Scientist: The surface this minibinder covers combines a helix bearing leucines and alanines, neighbouring loops and several charged side chains. It belongs to a PTS EIIA type-2 domain-containing protein from Kocuria.

The target is: MSDRTSRTEDDSPGPPGSVLAHLSESTVLLDVHGADRDGVIRQLAELGAHTGRAYDADETVAAALAREEEGSTGVGHGVALPHARSAGAERPMVAFARSRDGVEWNALDGEPVHLVFLISLPRERSGDEHLELLAELSEALAGESCRQALLGAGSASEVLAVLEDALG

The starting binder is: SREEEIINLYKEIQEHFADNPEALKSVEEALSLPNKEYYKKMKDIFLKFVKTDKDEALLLQFMFAFGEYQKTGDVEKLIKKMQ

This is the structural model for those sequences.
């Protein structure tokens, strides 16, 4: 059988709760410019609405900012992990943005953030599910080689390949 | 410094989880594990003991900060300062 026009789904979803199950090229903003923390969070939340993963972005943004008030998600080494559970989300999403200029995030180490991952889940999902996504993503981003590869990626498909290697 | 930040985070964890000695013991045990096992243990701790956003914020920041320090820092010296 020859199906040369079909794409395999090699980056198809893994088990429920897997980062790779909820991240795709359509949820990657490789370079954002001129945005502060709230603006980056909004741009990522808008990807959910644009890709049918969210009903709208407003509730996701509000929930993510409320979570930031409990303690910055800027964990250090240029990484931030904003996350939200809200009624605005229809399906789980992991979205990624890179900022070459850096974004002030009140990060633990006092440095600007360059790598931002938004985790967005429907409110009715269990709390364990978003904690699993956070923990998995944190482990991958703890790797310096992963962070450097993301900083150097030239395309959304390269971002996915880096994460597949780090998470696989 | 990164050492000071980790020490302060650990103090906050000890204060915040003061009524949960199982959680504190689990975190303490994780500190002596090799890096890969440390992250696996911290993930289990995260899933078992996080009940509030404040729990999550403290443990998330600590997991990343100590785990990165472990790769290049003097872990034995840091742990002594944390005692």

Colleague: Every structure here is predicted, and every binding outcome is computed from those structures rather than measured. Each design is compared with the incumbent, the best one so far.

Scientist: Binder F46, in helix 3, rests on target L131, L134 and A135, while D53, in helix 4, meets target R67 and E70. What's the binding outcome of F46→Q with D53→F?

Colleague: A large predicted reduction. Q46 only grazes target L131 and A135, and F53 lies against R67, H83 and H130. Losing hydrophobic contact or an acid beside R67 could be responsible, but the swaps aren't separated.

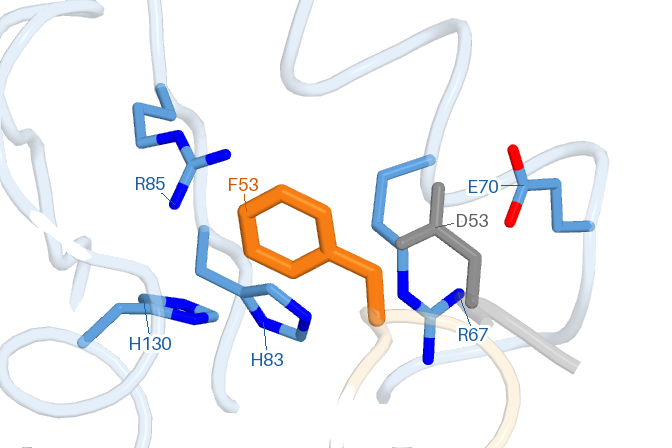
D53→F near target R67, E70, H83 and H130, with the old side chain gray, the new one orange and target residues blue. The close-ups each come from a single predicted structure, whose polar contacts are dashed; the discussion ignores those that don't recur across predictions.

Scientist: Binder R2, in helix 1, has no steady contact, and A65, in helix 4, brushes target L108. Tell me whether R2→Q with A65→S affects binding.

Colleague: It seems to: predicted binding improves, and both swaps carry forward. Q2 grazes target H77, and S65 still brushes L108. Binder M63 gains target A135 and binder F64 gains G76 and V79, so the benefit may be indirect.

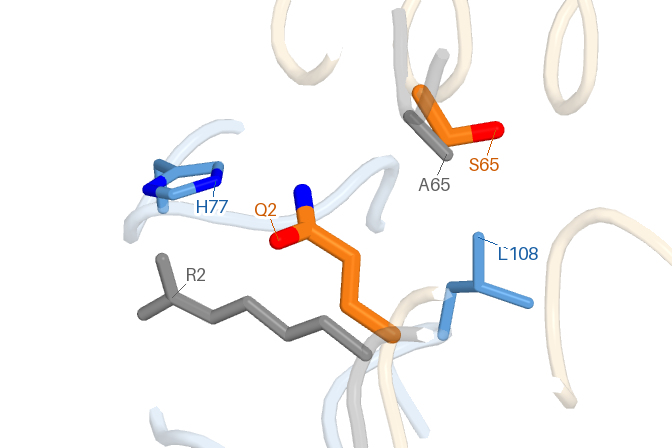
R2→Q and A65→S with target H77 and L108.

Scientist: In helix 4, binder E56 forms a salt bridge with target R67 and a hydrogen bond with H83, while M63 touches A135. Where does E56→Y with M63→Y stand against the incumbent?

Colleague: Far behind in predicted binding. The binder sits differently, with Y56 hydrogen-bonding to the target backbone at V75 and Y63 at S72. Losing the glutamate's polar links while adding two bulky rings probably disfavors the original arrangement.

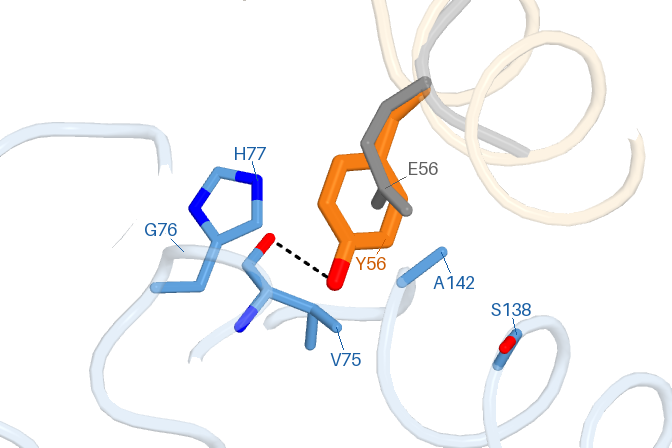
E56→Y near target V75, H77 and A142, with the old binder laid onto the new pose.

Scientist: Also in helix 4, binder K54 grazes target E70, and A57 grazes R67, E70 and G71. What comes of K54→M with A57→G?

Colleague: A reduction in predicted binding. M54 still skims target E70, while G57 reaches only R67. Glycine may destabilize the helix, and methionine gives up a positive charge near an acid; either could matter.

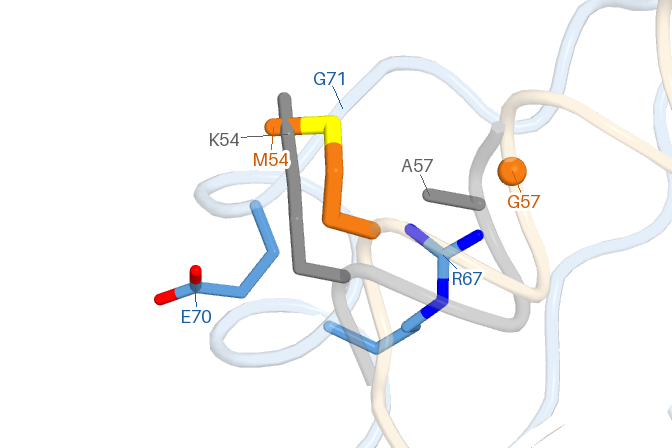
A57→G and K54→M with target R67, E70 and G71.

Scientist: Does A57→I with M63→A affect binding, given binder A57's light contacts and M63's hold on target A135?

Colleague: It seems to: modelled binding weakens sharply. I57 presses against target R67, E70 and G71, while A63 has no steady partner. Binder D53 ends up near the like-charged target E70, and binder Q61 loses its hydrogen bond to the S72 backbone. Crowding by isoleucine is plausible, though the lost methionine may contribute.

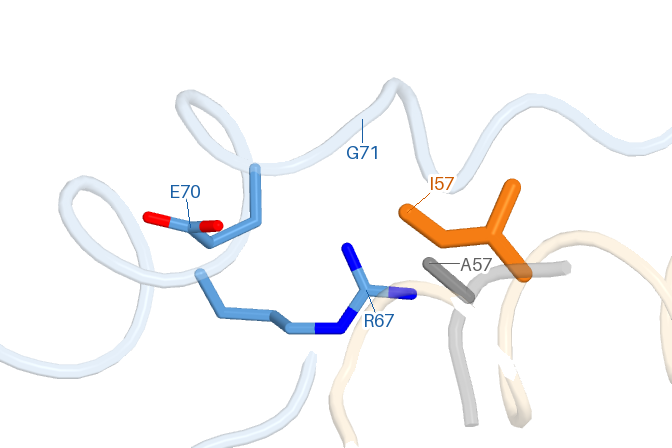
A57→I with target R67, E70 and G71.

Scientist: Binder K71, in helix 4, only skims target A142 and G143. Where does K71→M stand?

Colleague: Ahead in the predictions, so it becomes the incumbent. M71 settles against both residues, and an uncharged chain may suit that small nonpolar patch.

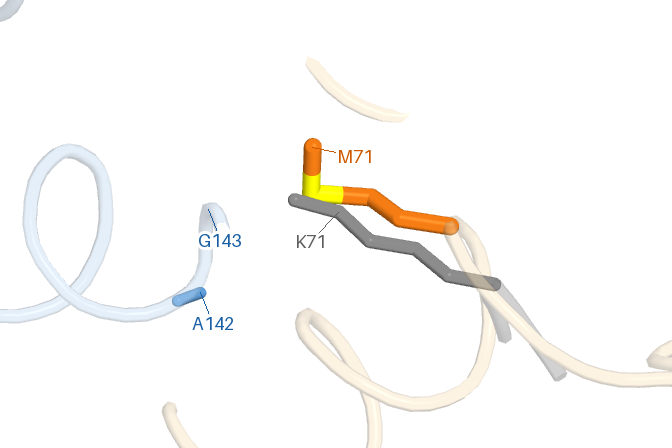
K71→M beside target A142 and G143.

Scientist: In helix 3, binder Y39 now lies on target S138 and E139, and F46 on L131. What's the outcome of Y39→F with F46→M?

Colleague: A predicted improvement, and both are kept. F39 adds target A142, whereas M46 only grazes L131. Dropping the hydroxyl may let the ring sit better, but neither swap can take the credit alone.

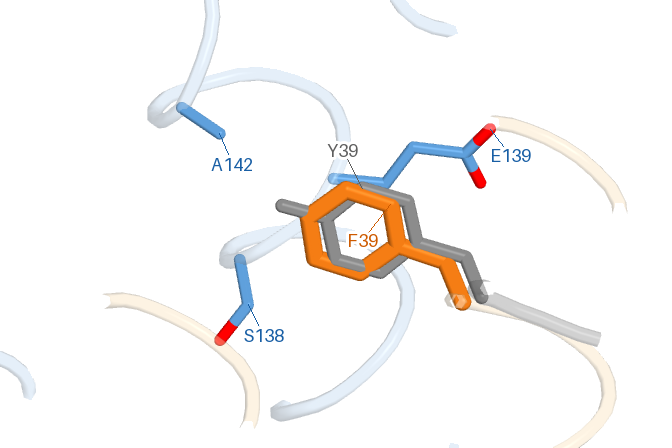
Y39→F with target S138, E139 and A142.

Scientist: In the same helix, binder N35 has no steady contact, and L47 leans on target D128, L131 and E132. Tell me whether N35→S with L47→K affects binding.

Colleague: It doesn't appear to in the predictions, so the incumbent stays. S35 remains unengaged, while K47 keeps target D128 and L131 and forms a salt bridge with E132. Losses elsewhere, including binder V50's contact with L131, may offset that bridge.

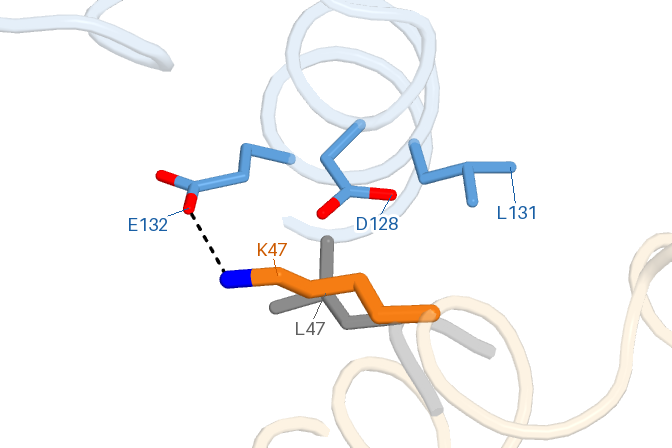
L47→K with target D128, L131 and E132.

Scientist: Binder F39 covers target S138, E139 and A142, and E56 holds R67 and H83. Where does F39→Y with E56→W stand?

Colleague: Far behind, as computed. The binder shifts, Y39 keeps only target A142, and W56 touches H83 and L134 without the salt bridge or hydrogen bond. Earlier incumbents carry Y39, so losing the glutamate is the likelier cause.

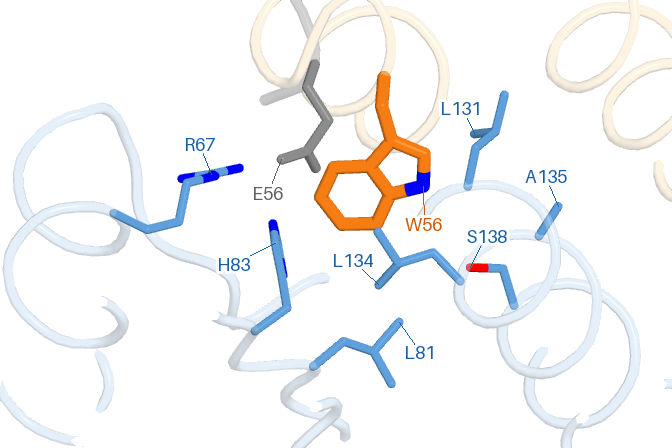
E56→W among target R67, H83 and L134.

Scientist: Binder L60, in helix 4, nestles against target V75 and L134. What's the outcome of L60→K?

Colleague: A large drop in predicted binding. K60 reaches the same residues but brings its charge close to target R67. Repulsion and the cost of putting a charge in a hydrophobic site probably explain it.

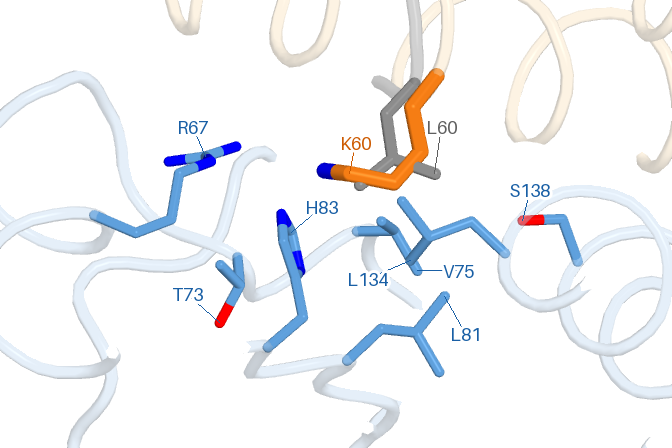
L60→K among target R67, V75 and L134.

Scientist: Binder M71 rests on target A142 and G143. Does M71→Q affect binding?

Colleague: Not appreciably, by prediction. Q71 only brushes target A142, G143 and E144, suggesting that close packing here is dispensable. M71 stays.

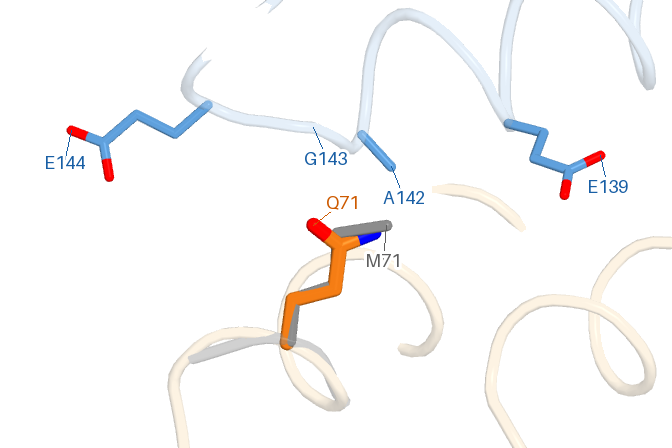
M71→Q near target A142, G143 and E144.

Scientist: Binder M63 touches target A135, and S65 skims V75 and L108. Where does M63→L with S65→A stand?

Colleague: Level with the incumbent in predicted binding, so neither is adopted. L63 keeps target A135, and A65 grazes L108. Leucine seems an adequate substitute, and the serine hydroxyl looks inessential.

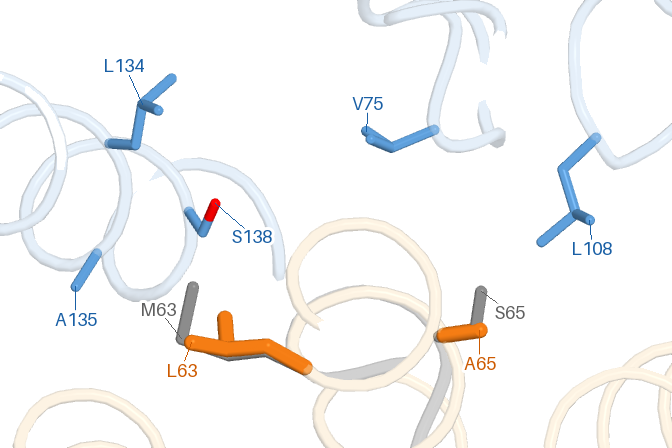
M63→L and S65→A with target V75, L108 and A135.

Scientist: What's the outcome of M71→K, restoring lysine where the binder's methionine meets target A142 and G143?

Colleague: No meaningful predicted shift, and the incumbent stands. K71 now lies against both residues, perhaps using its hydrocarbon stem. Methionine's earlier advantage doesn't recur, so it may depend on the surrounding sequence.

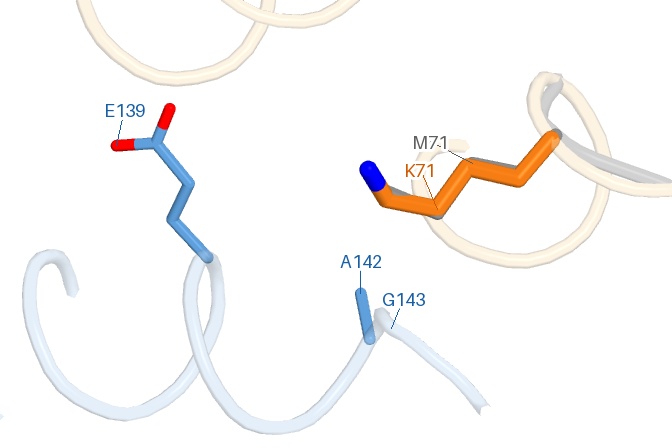
M71→K near target E139, A142 and G143.

Scientist: With binder M63 on target A135, and M71 on A142 and G143, tell me whether M63→L with M71→N affects binding.

Colleague: It doesn't appear to in the model, and neither is kept. L63 touches target A135 and S138, while N71 hydrogen-bonds to the A142 backbone. That bond may compensate for the lost packing.

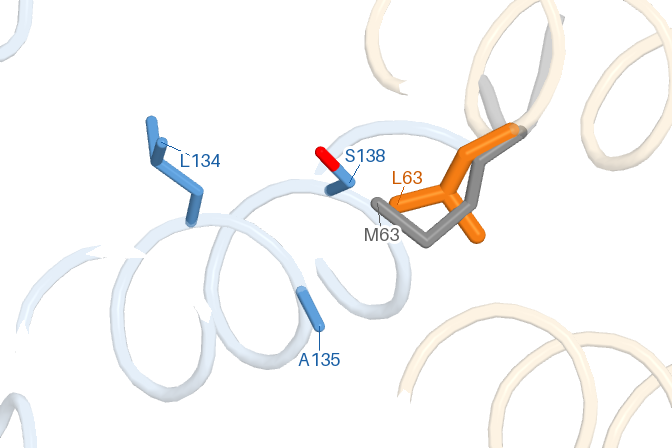
M63→L with target L134, A135 and S138.

Scientist: In helix 3, binder K36 forms a salt bridge with target E139, and K43 lies on E132 and A135. Where does K36→H with K43→R stand?

Colleague: Level in the predictions, so both lysines stay. H36 hydrogen-bonds to target E139, and R43 keeps the same neighbours. The replacements probably do much the same jobs.

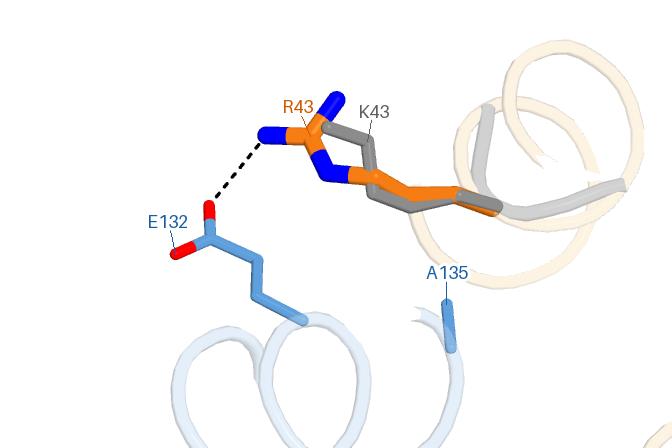
K43→R beside target E132 and A135.

Scientist: Binder Q61, in helix 4, hydrogen-bonds to the target's S72 backbone and touches L108, while M63 meets A135. What's the outcome of Q61→K with M63→E?

Colleague: No meaningful change in expected binding. K61 loses the hydrogen bond and rests on target V75 and L108, while E63 gains one to S138. The gains and losses may cancel.

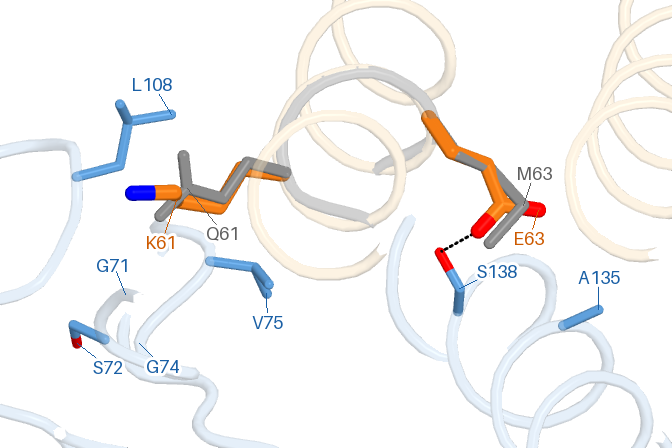
Q61→K and M63→E with target S72, V75, L108, A135 and S138.

Scientist: Which design is best overall?

Colleague: The one carrying R2→Q, Y39→F, F46→M, A65→S and K71→M. Its predicted binding is far better than the start's, and its interface is modelled with confidence.

Its sequence is: SQEEEIINLYKEIQEHFADNPEALKSVEEALSLPNKEYFKKMKDIMLKFVKTDKDEALLLQFMFSFGEYQMTGDVEKLIKKMQ

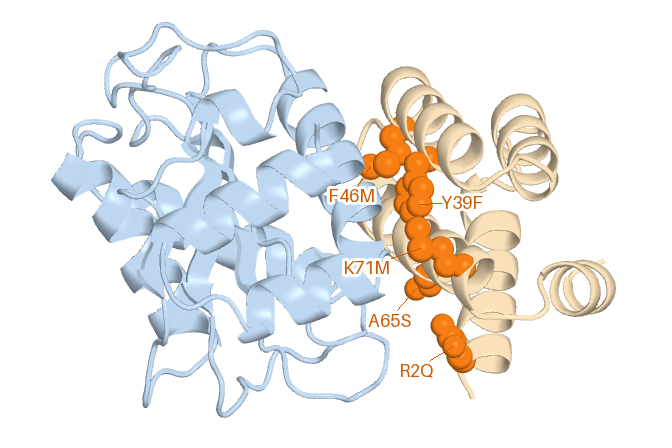
The whole final complex, with the target pale blue, the binder pale orange and side chains that differ from the start as orange spheres.

Scientist: What does this target want from a binder?

Colleague: The predictions favor an interface centred on binder helix 4. It has a glutamate at 56 for target R67 and H83, a hydrophobic leucine at 60 for V75 and L134, and probably a small, helix-friendly alanine at 57. Binder F64 spreads across target V75, H77, V79 and L141, and E68 pairs with R147, though neither is varied.

On binder helix 3, they favor phenylalanine at 39 together with methionine at 46. Binder positions 36, 43, 47, 61, 63 and 71 accept some alternatives, and an extra salt bridge or hydrogen bond needn't bring a gain.

They disfavor a positive charge at 60 near target R67. With less certainty, because those swaps come in pairs, they also argue against bulky aromatics at 56, glycine or isoleucine at 57, and glutamine at 46 combined with phenylalanine at 53.